The binder covers a mixed surface on polypeptide deformylase from the Terrabacteria group: loops studded with glutamates, strands that present a tyrosine, a cysteine and a histidine, and a helix that offers a tryptophan.

The target sequence is: MQRTIVTDTSFLSRPSDPADPADPLDAAIAQDLKETLAAHREECVGMAANMIGEPKRVIAFVDEGLGSAITVMFNPQITAADGEYDACEGCLSLHGERHTPRFRRIEVDYTTRKGRARHATFTDWTAQIIQHEIDHCNGVLI

The starting design, an 82-residue minibinder, is: MSEEELERLKRRYEKVEGIAKREFGDSESPEMERLRRLIERFRRYYEHMEGADEFARMMLFLQMKFILRRMKRLLKKLEAQR

Predicted complex (target, then binder):
């Protein structure tokens, strides 16, 4: 179900809770996040679940390396990072742009919608998107 | 990203910006308000290019391409409304 985008910074500042793909409620959140991102595809490349009102550690992003498929991650955690640069980013929920350090290459642990544990390396634009959405999971207004 | 690619993107932006200002500059519609914000964001990103290293410049370039796509979409909505 497509959801309304949250703009309340008090809510967005709250760190999100771990999520479980085996929990039917968290699985529904992940489905709604994917559908919401798909509906905003022309203006948005990634979302965290708190942007749709759910303080859960679920992110979705457009993966250009997979033919622009939308990838969903539960409980994403960066375990390694390299190649720091200063990025300038904006968000659907917030006004303006903000500078933040990002890494050109990251390694991420996460759980899939099917409950499988994954470890993968991401680079360049996809890595920047993932770092941005993890910041949202941590309550960072970026 | 080459300076030629950046210059082509800038020219495409200027074409869209010019049409928007000339034909809809007095509009108070939500679409035009969003378009004004995107125009300003494109300008800010373009200015950030000057101080950015090569990788950061590539990331800004991709973001500016995304902004231009959205600007074109909003312009089409404005044209359909008149």
């Amino acid at each position: 179900m497509q959801r309304t985008i949250v703009t309340d910074t008090s809510f967005l500042s709250r760190p999100s809770d771990p999520a479980d793909p085996a929990d039917p409620l968290d699985a529904a959140i992940a489905q709604d996040l994917k559908e919401t991102l798909a509906a905003h595809r022309e203006e948005c490349v990634g979302m965290a679940a708190n942007m749709i009102g759910e303080p859960k550690r679920v992110i979705a992003f457009v993966d250009e390396g997979l033919g622009s498929a939308i990838t969903v991650m539960f409980n994403p955690q960066i375990t390694a990072a390299d190649g720091e640069y200063d990025a300038c980013e904006g968000c659907l929920s917030l006004h303006g742009e903000r500078h933040t350090p990002r890494f050109r290459r990251i390694e991420v642990d996460y759980t899939t919608r099917k409950g499988r544990a994954r470890h993968a390396t991401f680079t360049d634009w996809t890595a920047q998107i993932i770092q941005h959405e993890i910041d949202h999971c941590n309550g960072v207004l970026i | 990203m080459s300076e030629e690619e950046l210059e082509r993107l800038k020219r495409r932006y200027e074409k869209v910006e010019g049409i928007a200002k000339r034909e809809f500059g007095d509009s108070e519609s939500p679409e035009m308000e969003r378009l004004r914000r995107l125009i300003e964001r494109f300008r800010r990103y373009y200015e950030h290019m000057e101080g950015a290293d090569e990788f950061a410049r590539m990331m800004l370039f991709l973001q500016m391409k995304f902004i231009l796509r959205r600007m074109k979409r909003l312009l089409k909505k404005l044209e359909a409304q008149r």

All structures and effects on binding described here are computed, and none has been measured.

Two binder helices form the starting interface. On helix 2, Arg41 and Arg44 make salt bridges to target Glu97, while Tyr45 and His48 lie against target Cys88. On helix 3, Phe55, Met59, Leu62 and Gln63 cover the area around target Tyr85 and Trp125, and Phe66, Arg70 and Arg73 meet the target loop running from Glu42 to Val45. This design is the initial running best, and every change is made in the binder.

The first variant combines A56E and F66R on helix 3 and is predicted to be very harmful. Before the changes, Ala56 grazes target Tyr85 and Asp86, and Phe66 lies across the target's Glu42 loop. Afterwards the binder cannot be placed reliably. Losing the aromatic ring or bringing an acid near Asp86 could each be responsible.

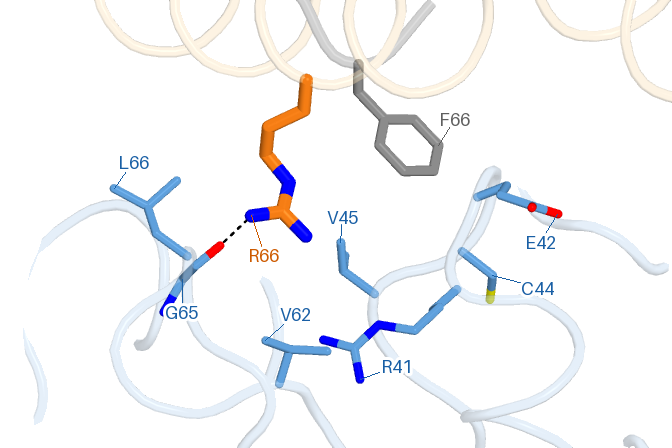
F66R is shown near target Glu42, Cys44 and Val45, with the old side chain gray, the new one orange and the target's residues blue. The close-ups each come from a single predicted structure, whose polar contacts are dashed; the text counts only contacts that most of the models share.

H48F on helix 2, together with R73V on helix 3, is expected to enhance affinity. Phe48 rests on target Cys88 and His99 just as the histidine does, while Val73 keeps only a trace of the arginine's contact with target Glu42. A less polar ring may suit the cysteine, but no new contact explains the gain and neither change is tested alone. Both are carried forward in the new running best.

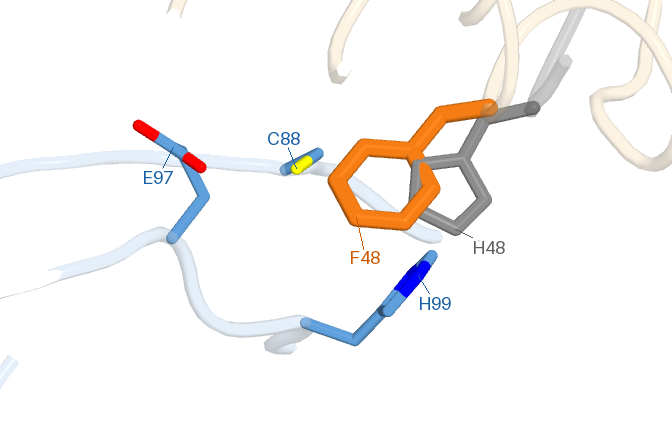
H48F is shown with target Cys88, Glu97 and His99.

Pairing L38F with K77T is predicted to be harmless, with no real benefit. On helix 2, Leu38 only brushes target Glu42, whereas the larger Phe38 settles against Glu43. On helix 3, Thr77 gives up the lysine's salt bridge to target Glu42, and binder Arg70 gains a hydrogen bond to that glutamate's backbone. Gains and losses may cancel, and the running best stands.

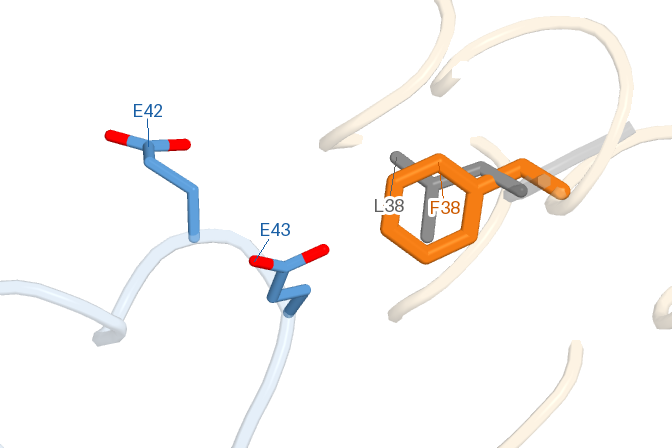
L38F is shown beside target Glu42 and Glu43.

The variant with A56T and R70E is far inferior by the score. In the running best, Ala56 sits at the edge of target Tyr85 and Asp86, and Arg70 leans on target Glu42. No dependable binding mode remains after the changes. Glu70 would plausibly be repelled by the acidic loop, although a branched threonine might also crowd position 56.

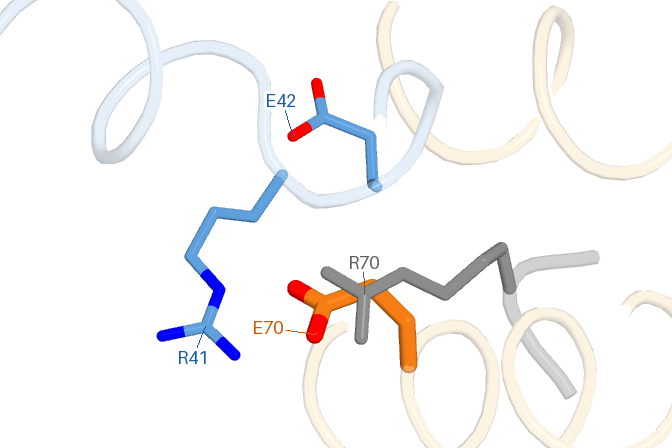
R70E is shown with the target's Arg41 and Glu42.

L60Y and R69I, both on helix 3, are predicted to impair binding severely. Leu60 makes light contact with target Cys88, and Arg69 forms a salt bridge with target Glu64, but the variant has no convincing placement. Isoleucine cannot replace that charge pair, and tyrosine may be too large beside Cys88. The two effects cannot be separated here.

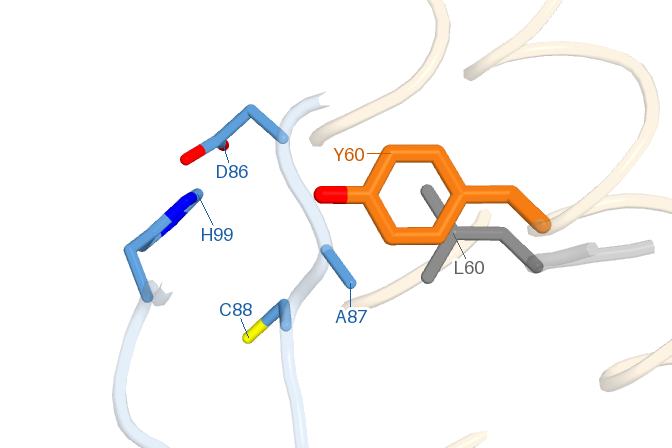
L60Y is shown among target Asp86, Ala87, Cys88 and His99.

F66W alone leaves predicted affinity about where it is. In the running best, Phe66 rests only on target Val45, while the broader indole reaches Glu42, Glu43 and Cys44 as well. Binder Arg41 also gains a hydrogen bond to the backbone of target Glu43. The site evidently has room for a bigger ring, but the extra contact brings no clear advantage, so the running best keeps Phe66.

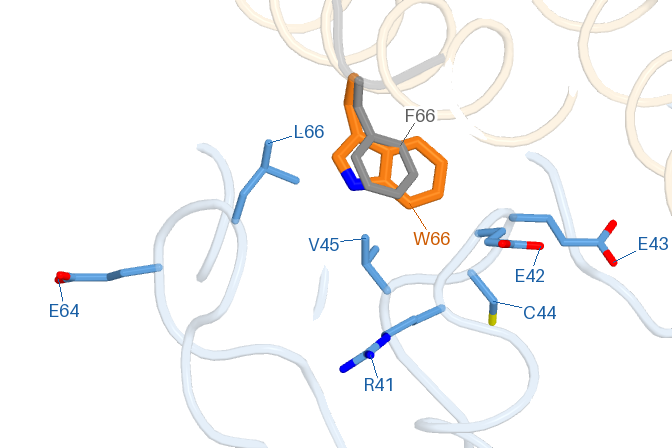
F66W is shown against target Glu42, Glu43, Cys44, Val45 and Glu64.

Together, R34A, R41Y, R44L and Q63N are expected to reduce affinity sharply. The helix 2 arginines all form salt bridges, Arg34 with target Glu42 and Arg41 and Arg44 with target Glu97, while Gln63 on helix 3 lies against target Trp125. The variant cannot be positioned with confidence. Stripping positive charge from a helix that faces glutamates is a likely cause, though the shorter Asn63 may contribute.

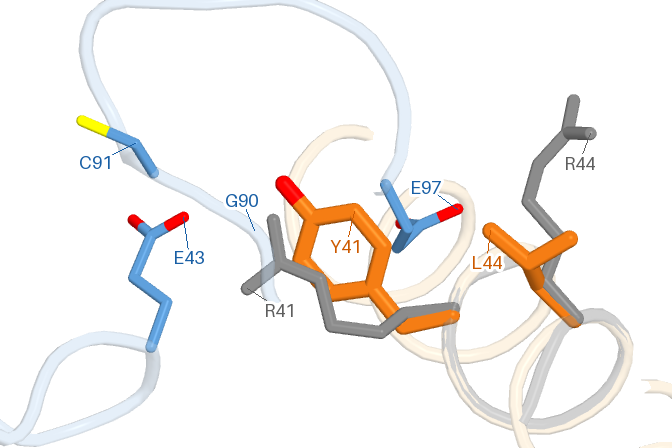
R41Y and R44L are laid onto the earlier design's pose, near target Glu43, Gly90, Cys91 and Glu97.

The single change Q63K is predicted to be harmful. The neutral glutamine sits against target Trp125, and with lysine in its place the bound arrangement becomes uncertain. Here the loss belongs to one position. A charge may be costly to tuck beside the tryptophan, which suggests that an acidic target does not welcome positive residues everywhere.

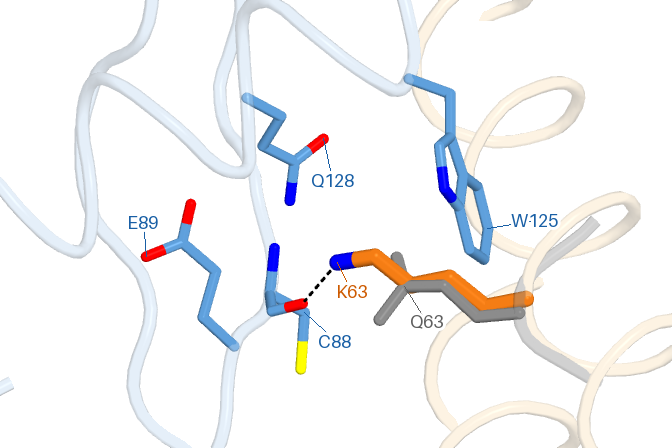
Q63K is shown with target Cys88, Glu89, Trp125 and Gln128.

A variant carrying R34Q, R44E, F48R and F55P is greatly inferior by the score. It replaces the arginines paired with target Glu42 and Glu97, the ring on target Cys88 and His99, and the ring on target Tyr85, Arg104 and Asp124. No trustworthy complex emerges. Glu44 would face a like charge, and proline cannot supply the broad face of Phe55 and may distort helix 3, so there are several plausible causes.

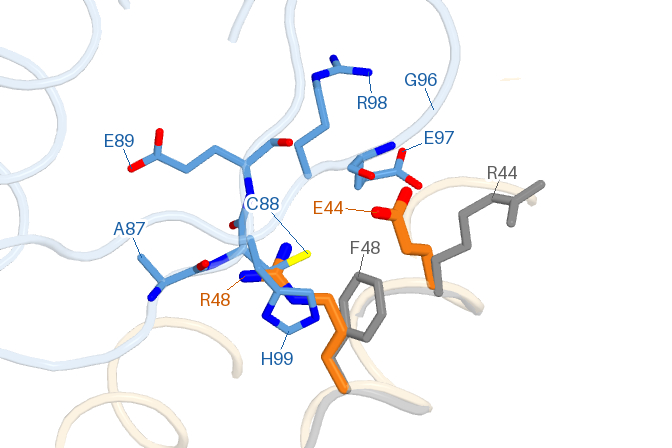
F48R and R44E are laid onto the earlier design's pose, near target Cys88, Glu97, Arg98 and His99.

L38F returns alongside R41W, and the pair is predicted to impair binding greatly. Leu38 skims target Glu42, while binder Arg41 lies along target Glu97 and pairs with its charge. The variant's position on the target is unresolved. Since Phe38 is tolerated in the company of K77T, suspicion falls on the bulky, uncharged Trp41, although two large rings a helical turn apart could also crowd each other.

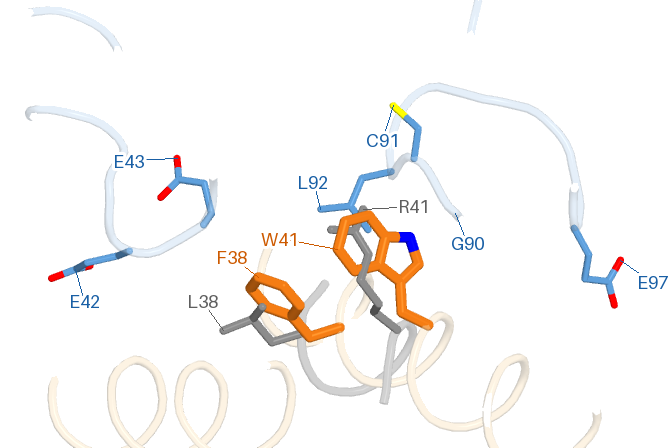
R41W and L38F are shown with target Glu42, Glu43, Cys91 and Glu97.

M59W with Q63W is expected to reduce affinity by a wide margin. Met59 fits among target Tyr85, Asp124 and Trp125, and Gln63 meets the same tryptophan from the next turn of helix 3. With both replaced, no reliable fit is found. This central patch probably lacks the space for two rigid indoles.

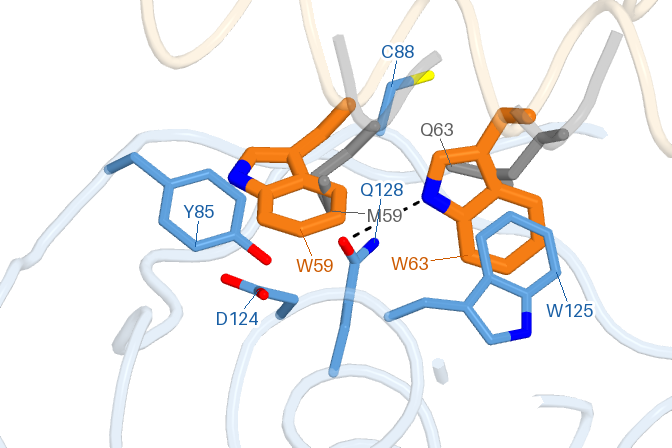
M59W and Q63W are shown among target Tyr85, Cys88, Asp124, Trp125 and Gln128.

The combination of R41M, R44S, D53S and F66W is inferior by the score. Beforehand, binder Arg41 and Arg44 pair with target Glu97, the loop residue Asp53 just reaches target Tyr85, and Phe66 rests on target Val45. The variant's contacts are too uncertain to read. F66W is harmless alone, so losing both bridges to Glu97 is the likelier explanation, with D53S not excluded.

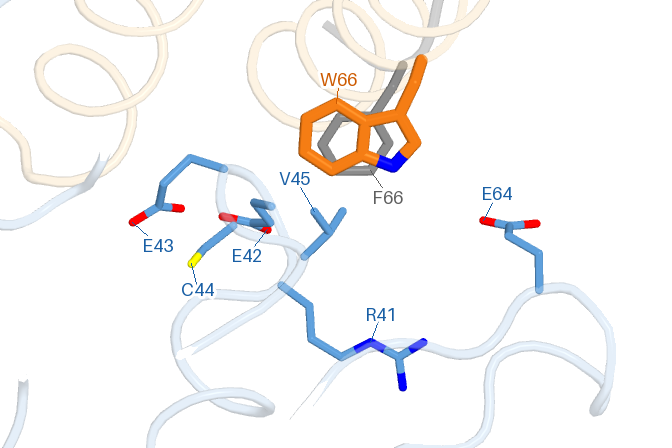
F66W is shown near target Glu42, Glu43, Cys44 and Val45.

F48T and K77R together are predicted to be harmless, and are not kept. Thr48 loses the ring's contact with target Cys88 and only grazes His99, and Arg77 does not hold the lysine's salt bridge to target Glu42. The contacts do not explain why these losses cost so little. The result cautions against crediting the earlier gain to the Phe48 ring alone.

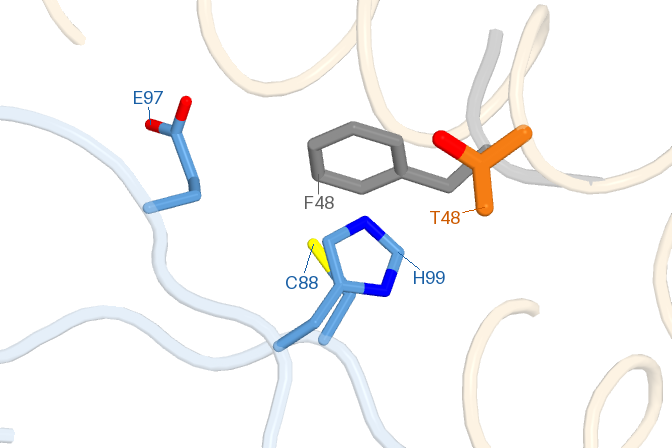
F48T is shown beside target Cys88, Glu97 and His99.

With L60I and L74M on helix 3, the variant is level with the running best by the score. Ile60 sits more fully against target Cys88 than leucine does, and Met74, like Leu74, makes only glancing contact with target Glu42. Both changes preserve hydrophobic character and approximate size, which may be why they matter little. Neither is carried forward.

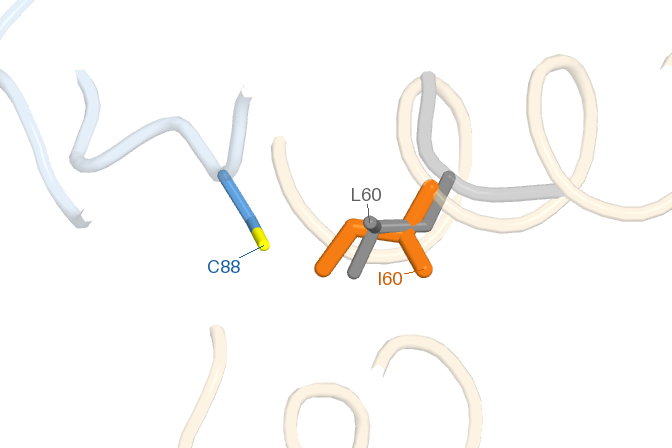
L60I is shown next to target Cys88.

R70N, on its own, is predicted to improve binding greatly. Asn70 lies against target Glu42 as the arginine does, and the differences appear on helix 2. Binder Arg34 and Leu38 now press on target Glu43, and binder Arg41 forms a hydrogen bond to its backbone. The shorter side chain may let this loop settle closer to helix 2, without the negative charge that Glu70 would bring. This variant becomes the running best.

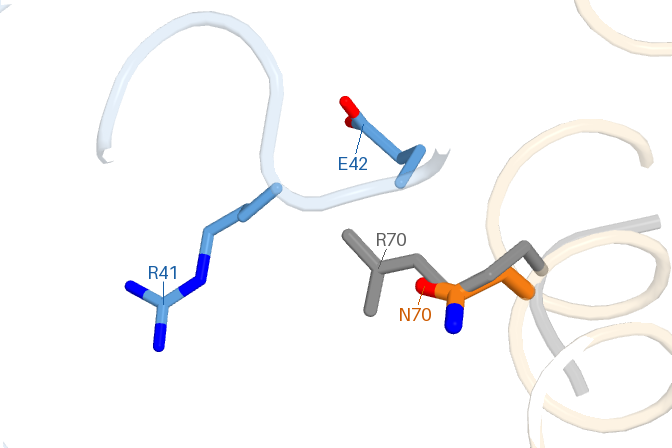
R70N is shown with the target's Arg41 and Glu42.

Adding R34K and F55Y is expected to leave affinity essentially unchanged. Lys34 keeps the contact with target Glu43 and adds a salt bridge to Glu42. Tyr55 stays on target Tyr85 and Arg104 and forms a hydrogen bond to Asp124, which the phenylalanine simply lies against. These polar contacts may only repay the cost of displacing water, and the running best stays as it is.

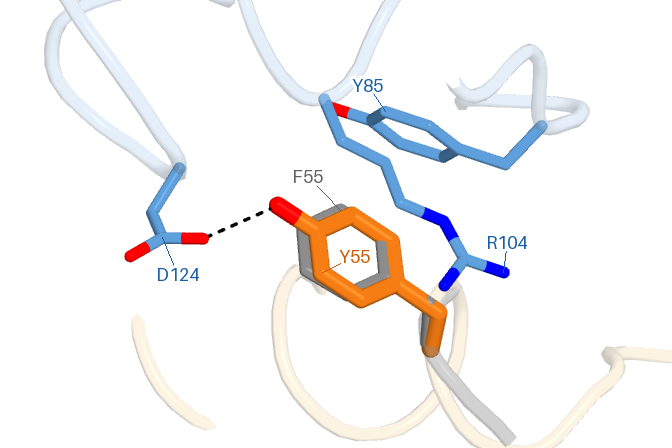
F55Y is shown with target Tyr85, Arg104 and Asp124.

The variant with Y45H, E50A, F55Y and F66W is predicted to be helpful. On helix 2, His45 keeps the tyrosine's contact with target Cys88 but not with Glu97, and position 50 has no lasting target contact before or after. Tyr55 again forms its hydrogen bond to target Asp124, and Trp66 adds target Cys44 to the Glu42, Glu43, Val45 and Trp125 that Phe66 now covers. Elsewhere, binder Gln63 gains a hydrogen bond to target Gln128, while binder Arg44 loses its bridge to Glu97. F55Y and F66W bring no gain in earlier variants, so the benefit may come from the other changes or from the combination. All four are kept.

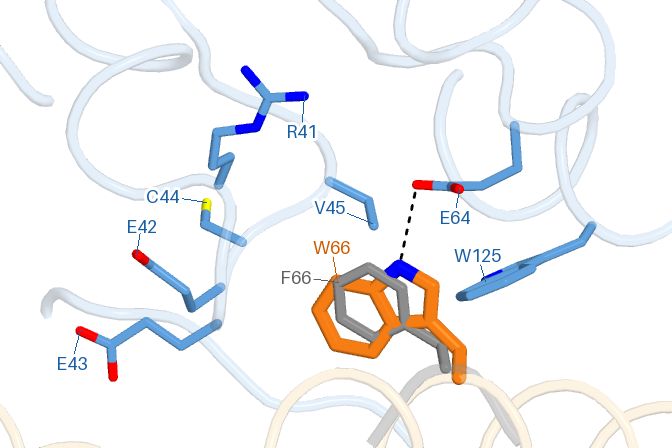
F66W is shown with target Glu42, Glu43, Cys44, Val45 and Trp125.

This last variant is the overall best and is predicted to bind far better than the start. It carries Y45H, H48F, E50A, F55Y, F66W, R70N and R73V, and its interface is modelled with confidence.

Its sequence is: MSEEELERLKRRYEKVEGIAKREFGDSESPEMERLRRLIERFRRHYEFMAGADEYARMMLFLQMKWILRNMKVLLKKLEAQR

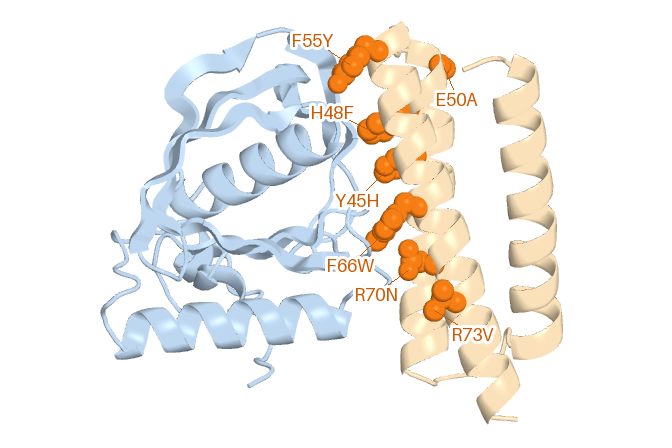
The whole final complex is shown with the target pale blue, the binder pale orange and the side chains that differ from the start as orange spheres.

On helix 3, the predictions favor a face of closely fitted, uncharged side chains. Position 55 suits an aromatic ring against target Tyr85 and Arg104, and position 66 suits phenylalanine or tryptophan over the target's Glu42 loop. Between them, the flexible Met59 and neutral Gln63 fit against target Trp125. At position 70, a short, neutral asparagine is strongly preferred to arginine, even beside target Glu42.

Around that face, the predictions favor positive residues opposite the target's glutamates, most consistently binder Arg41 at Glu97. In the best design, binder Arg69 also pairs with Glu64, Arg37 with Glu43, and Arg34 and Lys77 with Glu42, although the bridges from positions 44 and 77 appear dispensable. Position 48 accepts phenylalanine or threonine. The clearest thing to avoid is lysine at 63. On the less direct evidence of combined changes, the predictions also disfavor acids at 44, 56 or 70, removing the arginines at 41 or 69, losing the rings at 55 or 66, and crowding positions 59, 60 and 63 with large aromatics.